The starting design is a 77-residue helical minibinder that sits against pyridoxamine 5'-phosphate oxidase from Actinomycetes. All structures and outcomes here are computed rather than measured, so real binding may differ.

Target sequence: MKLDSAGLEILSGGECLDLLASAPIGRIVFTDRALPAVQPVNFCLLDGNIVIRTAPGSKLAAAARNAVVAFEADDFDVTFRRGWSVTAVGHARAVSEPEEIARLSALPLTPWVPGTHDHFIVMAPEQISGRRLNR

Starting binder: NREALRGHAYSVVRIARRRGISPEEAFRVMLSDREMREAFRRALRMLSPEERREVGRVLNELIDEILEKLRRYRRRR

A model of the two together, with the target as the first chain:
Amino acid sequence: MKLDSAGLEILSGGECLDLLASAPIGRIVFTDRALPAVQPVNFCLLDGNIVIRTAPGSKLAAAARNAVVAFEADDFDVTFRRGWSVTAVGHARAVSEPEEIARLSALPLTPWVPGTHDHFIVMAPEQISGRRLNR
Amino acid sequence: NREALRGHAYSVVRIARRRGISPEEAFRVMLSDREMREAFRRALRMLSPEERREVGRVLNELIDEILEKLRRYRRRR
């Protein structure tokens, strides 16, 4: 077991992906007009990539032009002071190919607004790291 | 290709753990949502005919894999 300078367990890449996949919500961090933006999102993993469903015309969809973004998910139990966090950094792209859209529509991601055709964003986690707090 | 069902297996595990119910009950809860049910049907169409005949077994195998990994992570404490 490897610890950081604050005494938190450093997670392996494989453990990071497994924990990330188990989380219900994550947060994507992207650049909006030269400032950082943070948006909570429902997401799913597919073949090690983070897949997000977002509203049509969203700032996130507009920013996803193969741009560098960050993604974070966590699950903390404040009563028992334990949990984990995972952060990934990589490139995000909006999905435009009909065959890829059809494949992503099979994922358990509900539409943001019922009855709309939302956009899909795919992010490859080029860097991934995580920490566990266990009291 | 069993990977088409992996996301759905994670959804089942998440529901089961959050509500303290069996994976079988969690699966029914997941499919009670219309949008989740339709996504699951799309995932089934991505499977080979052989995989579709074995969907229950494949899904259960994925759920068991996920549960075992999560149990291992807790035991490290």

On the binder's helix 1, H8 hydrogen-bonds to the backbone of target A106, while Y10 and R14 meet the target around A21 and S22. Helix 3 lays M36, R42 and M46 along the target's R103 to T110 stretch. Helix 4 brings K69 and Y73 to target D18.

Each mutant changes one binder residue in the baseline, the best design so far, and replaces that baseline only if it ranks higher.

## M36L

Can leucine stand in for methionine on helix 3?

Prediction: M36L ranks far lower. Methionine rests against target loop residues P108 and T110, and with leucine the binder cannot be placed reliably. Both are hydrophobic, so the difference may lie in shape.

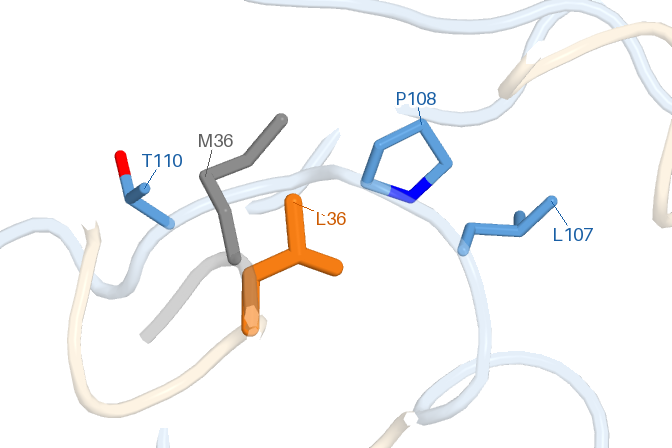
M36L laid onto the earlier pose, with the old side chain gray, the new one orange and target L107, P108 and T110 blue. Each close-up shows one of several predicted models, with close polar atoms joined by dashes; the description keeps to bonds found in a majority of the models.

## S11M

What happens when a small serine on helix 1 becomes methionine?

Prediction: S11M is expected to help, and it enters the baseline. Serine only grazes target P108, whereas methionine settles against it, plausibly covering more of the nonpolar ring. The gain comes even though binder E35 loses contact with target T110 and binder R76 loses its salt bridge to target E15.

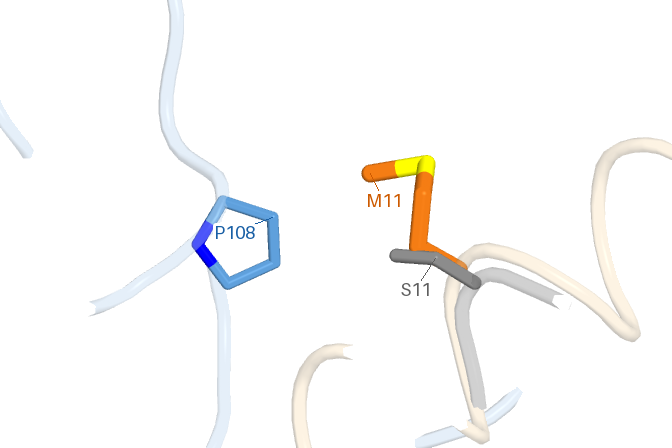
S11M beside target P108.

## Y73R

How does arginine fare in place of tyrosine on helix 4?

Prediction: Y73R is a large predicted loss. Tyrosine lies against target E15 and D18 and hydrogen-bonds to D18. Arginine might seem a natural partner for these acids, but the mutant has no dependable pose, suggesting that charge cannot replace the fit of the ring and its hydroxyl.

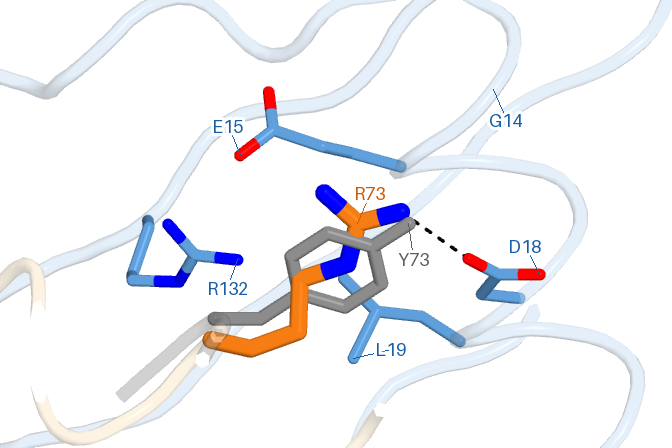
Y73R with target E15, D18, L19 and R132.

## R14I

What if an arginine on helix 1 becomes isoleucine?

Prediction: R14I is predicted to bind far worse. Arginine hydrogen-bonds to the backbone of target A21 and A23 and runs along S22 to P24. Isoleucine is shorter and its side chain cannot donate hydrogen bonds, though the mutant's placement is too uncertain to show what matters.

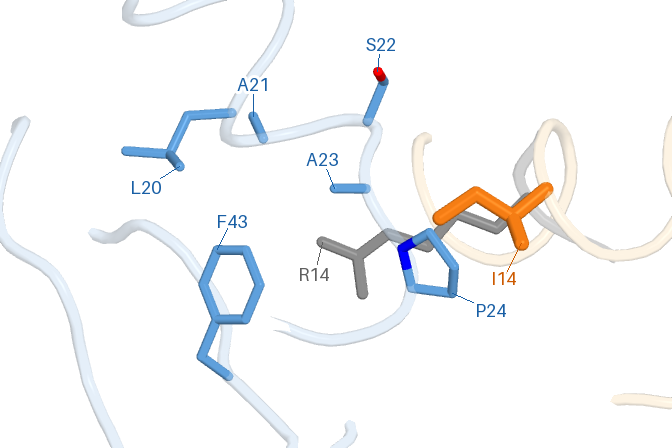
R14I laid onto the earlier pose, near target A21 to P24 and F43.

## G7W

What does tryptophan do in place of glycine on helix 1?

Prediction: G7W ranks lower. Glycine just brushes target P108, while tryptophan reaches A21, C44, L45, L107 and P108 and hydrogen-bonds to the L45 backbone. Binder E3 and A4 gain contacts too. These additions do not explain the loss, though so large a ring may be awkward to accommodate.

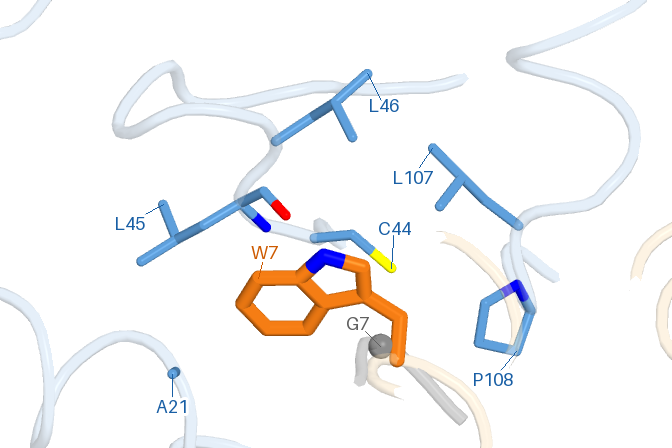
G7W among target A21, C44, L45, L107 and P108.

## R17E

Does reversing a charge on helix 1 matter?

Prediction: R17E is expected to hurt. Arginine skims target S22, and glutamate finds no lasting partner, although binder R76 regains its salt bridge to target E15. So light a contact explains little; negative charge may simply be unwelcome near the target's acidic residues.

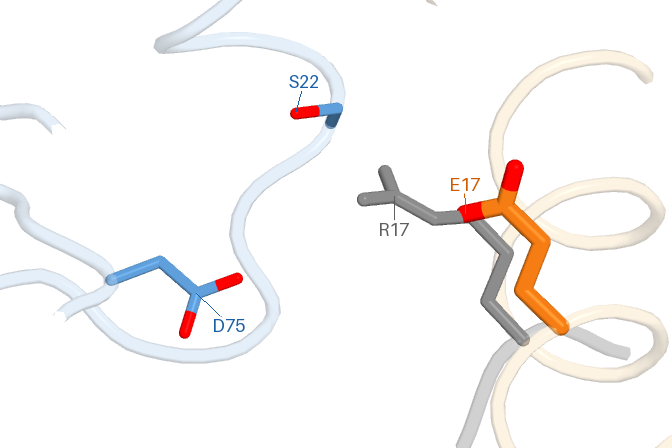
R17E with target S22 and D75.

## R74Q

What about trading an arginine on helix 4 for neutral glutamine?

Prediction: R74Q ranks about level with the baseline and is not kept. It removes a positive charge near target R82, and the binder's R76 again pairs with target E15. Glutamine makes no steady contact, and the repulsion it relieves seems to cost little.

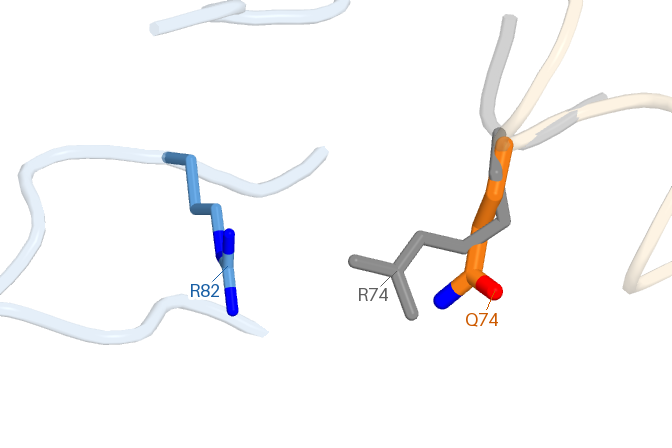
R74Q near target R82.

## R14W

Can an aromatic ring take over from arginine at position 14?

Prediction: R14W leaves predicted binding about the same, so arginine stays. Tryptophan gives up the backbone hydrogen bonds and leans on target P24, while binder M11 loses touch with target P108. A broad ring against proline may compensate in a way isoleucine cannot.

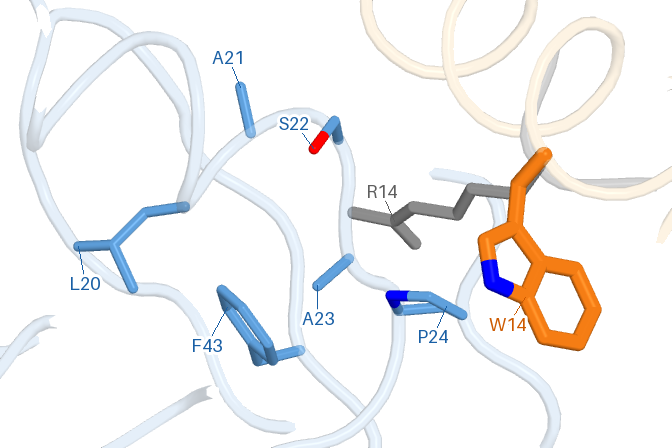
R14W with target A21 to P24 and F43.

## A4I

What comes of enlarging an alanine early in helix 1 to isoleucine?

Prediction: A4I is a large predicted gain and joins S11M in the baseline. Alanine scarcely reaches target L46, A106 and L107. Isoleucine nestles against them and against R103, probably filling a largely hydrophobic hollow that a methyl group leaves open.

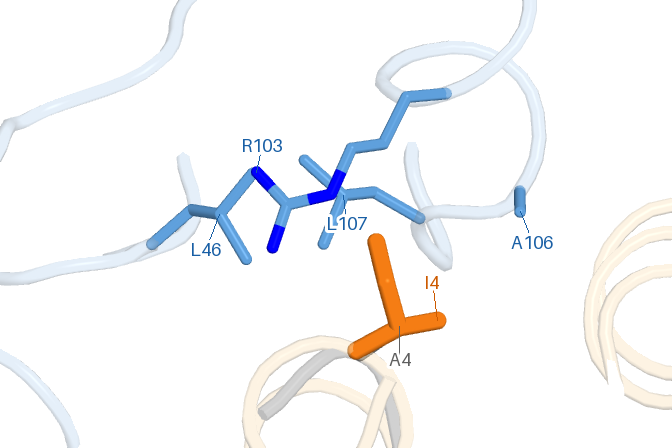
A4I among target L46, R103, A106 and L107.

## M46I

How does isoleucine compare with methionine at position 46 on helix 3?

Prediction: M46I makes little difference to the ranking and is set aside. Methionine's contact with target R103 gives way to a glancing touch on A106, which suggests that its longer reach is dispensable.

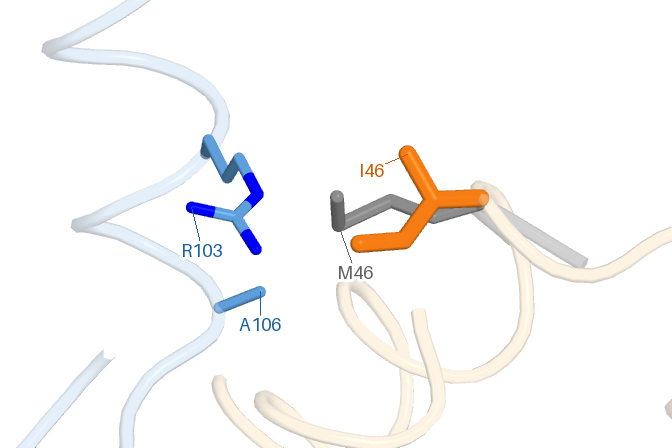
M46I with target R103 and A106.

## R42L

What if leucine replaces an arginine on helix 3?

Prediction: R42L is predicted to bind about as well, and the baseline stands. Leucine loses the hydrogen bond to the target's S105 backbone but stays against S105 and A106, and binder A39 now meets A106 too. Nonpolar contact appears to be enough here.

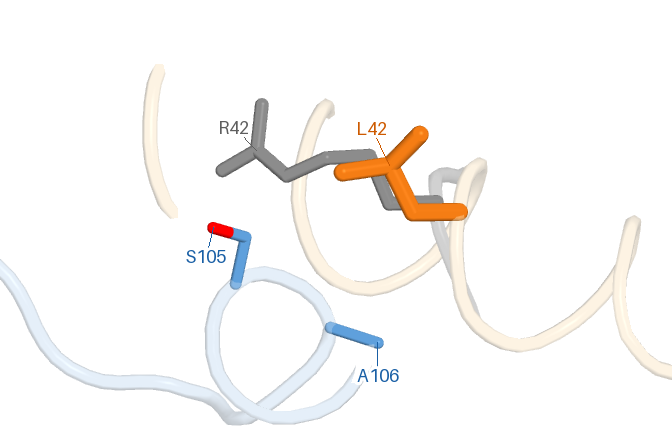
R42L beside target S105 and A106.

## E35Q

Does neutralizing a glutamate on helix 3 change anything?

Prediction: E35Q has no clear predicted effect and is not kept. Both side chains rest on target P111, so the contact seems indifferent to charge. Elsewhere, binder R77 comes near the similarly charged target R82.

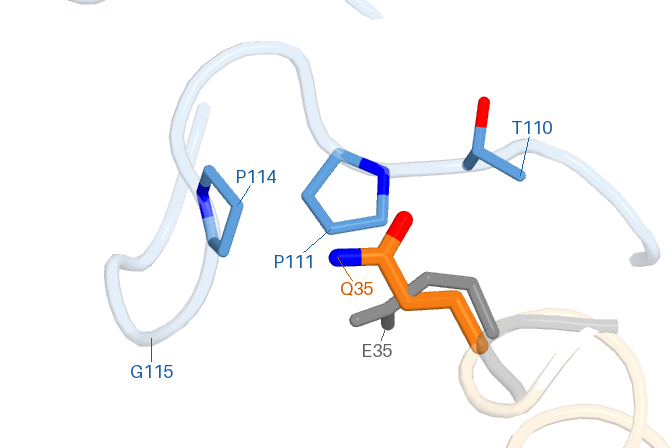
E35Q with target T110, P111, P114 and G115.

## E3W

How does tryptophan fare in place of glutamate near the start of helix 1?

Prediction: E3W is predicted to impair binding. Glutamate sits near another negative charge, target D47, whereas tryptophan lies against D47 and hydrogen-bonds to it. That looks like a favorable exchange, so the contacts leave this result unexplained.

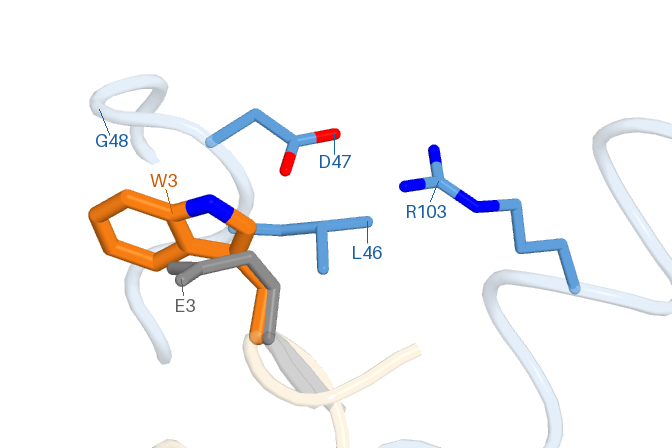
E3W with target L46, D47, G48 and R103.

## R77V

What happens when the binder's terminal arginine becomes valine?

Prediction: R77V ranks about the same, leaving the baseline unchanged. Arginine only brushes target M1 and valine has no regular partner, as one might expect of a tail that contributes little.

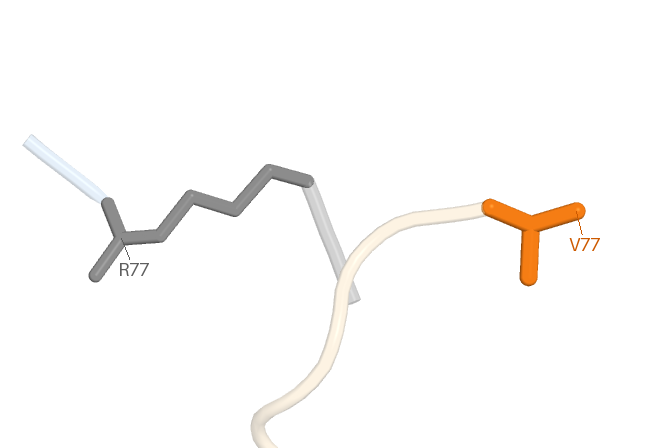
R77V with the old binder laid onto the new pose and no target residue close enough to draw.

## E35F

What does an aromatic side chain do at position 35?

Prediction: E35F is expected neither to help nor to hurt, so glutamate remains. Phenylalanine extends the contact from target P111 to T110 and P114, while binder R42 loses its hydrogen bond to target S105. The changes may cancel, or this site may count for little.

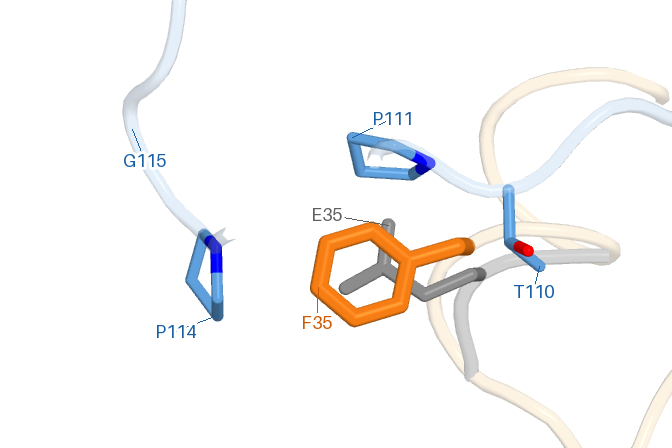
E35F with target T110, P111, P114 and G115.

## R76H

Can histidine replace arginine at the end of helix 4?

Prediction: R76H ranks alongside the baseline and is not adopted. Neither residue holds a steady target contact in this comparison. Arginine's salt bridge to target E15 comes and goes between designs, so it is probably no anchor.

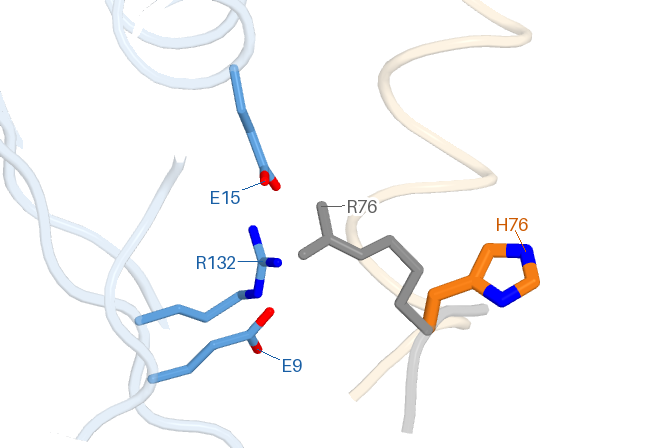
R76H with target E9, E15 and R132.

## R14M

How does long, flexible methionine do at position 14?

Prediction: R14M brings a large predicted loss. In this baseline, arginine hydrogen-bonds to the backbone of target A21, A23 and F43; with methionine, no trustworthy pose emerges. Like isoleucine, it offers neither arginine's donors nor tryptophan's broad ring, which may be why both rank so low.

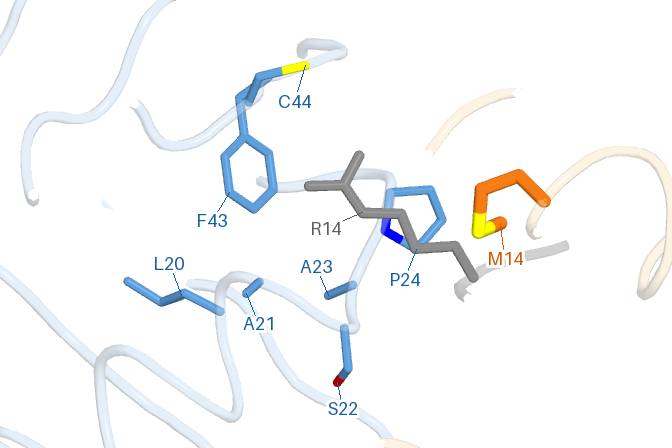
R14M with target A21 to P24, F43 and C44.

## G7A

What does adding just a methyl group at position 7 do?

Prediction: G7A is predicted to improve binding and is carried forward. Where glycine hardly meets target P108, alanine fits against both P108 and C44, although binder I4 loses contact with target R103. Alanine also favors a helix more than glycine does. Taken with G7W, this suggests a space suited to a small side chain.

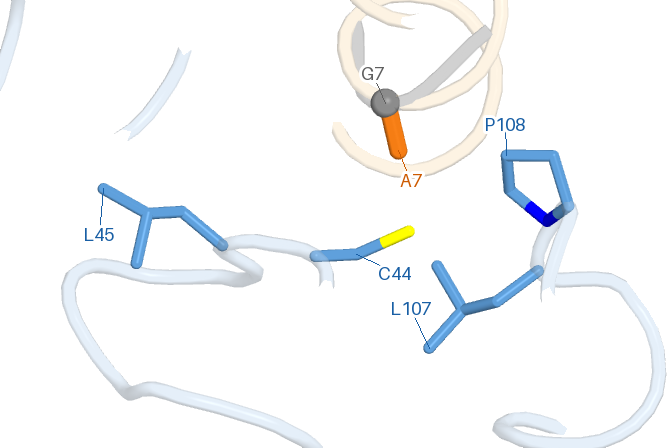
G7A among target C44, L45, L107 and P108.

## M36I

How does isoleucine fare at position 36?

Prediction: M36I ranks about the same, so methionine stays. Isoleucine keeps target P108 and trades T110 for L109. Binder A39 gains contact with target A106, while binder R76 loses its bridge to target E15. The contacts do not explain why leucine fares so much worse; branching may matter, but the baselines also differ.

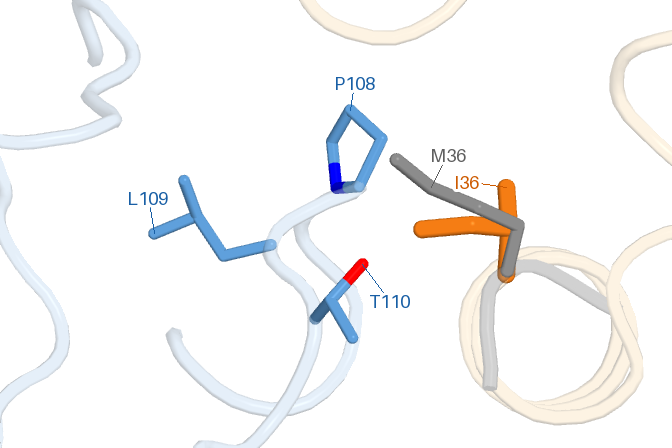
M36I with target P108, L109 and T110.

## What this target wants

The best design overall combines A4I, G7A and S11M. It ranks far higher than the start, and its interface is predicted with confidence.

Final binder: NREILRAHAYMVVRIARRRGISPEEAFRVMLSDREMREAFRRALRMLSPEERREVGRVLNELIDEILEKLRRYRRRR

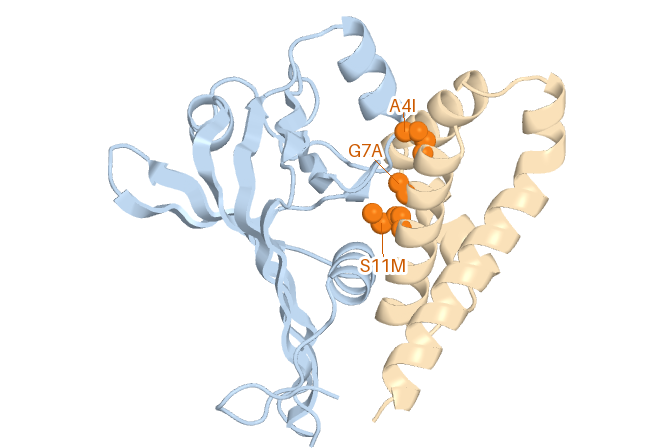
The final complex, with the target pale blue, the binder pale orange and the side chains from A4I, G7A and S11M as orange spheres.

The predictions favor hydrophobic side chains on helix 1, sized to fit the target surface around C44, L46 and A106 to P108. That means isoleucine at binder position 4, small alanine at 7 and methionine at 11. They also favor keeping binder Y73 against target D18, and methionine at 36 against target P108, with isoleucine tolerated in the final design. Binder position 14 does best with arginine to bond to the target backbone, or tryptophan to cover target P24.

Binder positions 35, 42, 46, 74, 76 and 77 accept the substitutions tried without a predicted gain. The predictions argue most strongly against leucine at 36, arginine at 73 and isoleucine or methionine at 14. They also disfavor glutamate at 17 and tryptophan at 3 or 7, even though those tryptophans add contacts.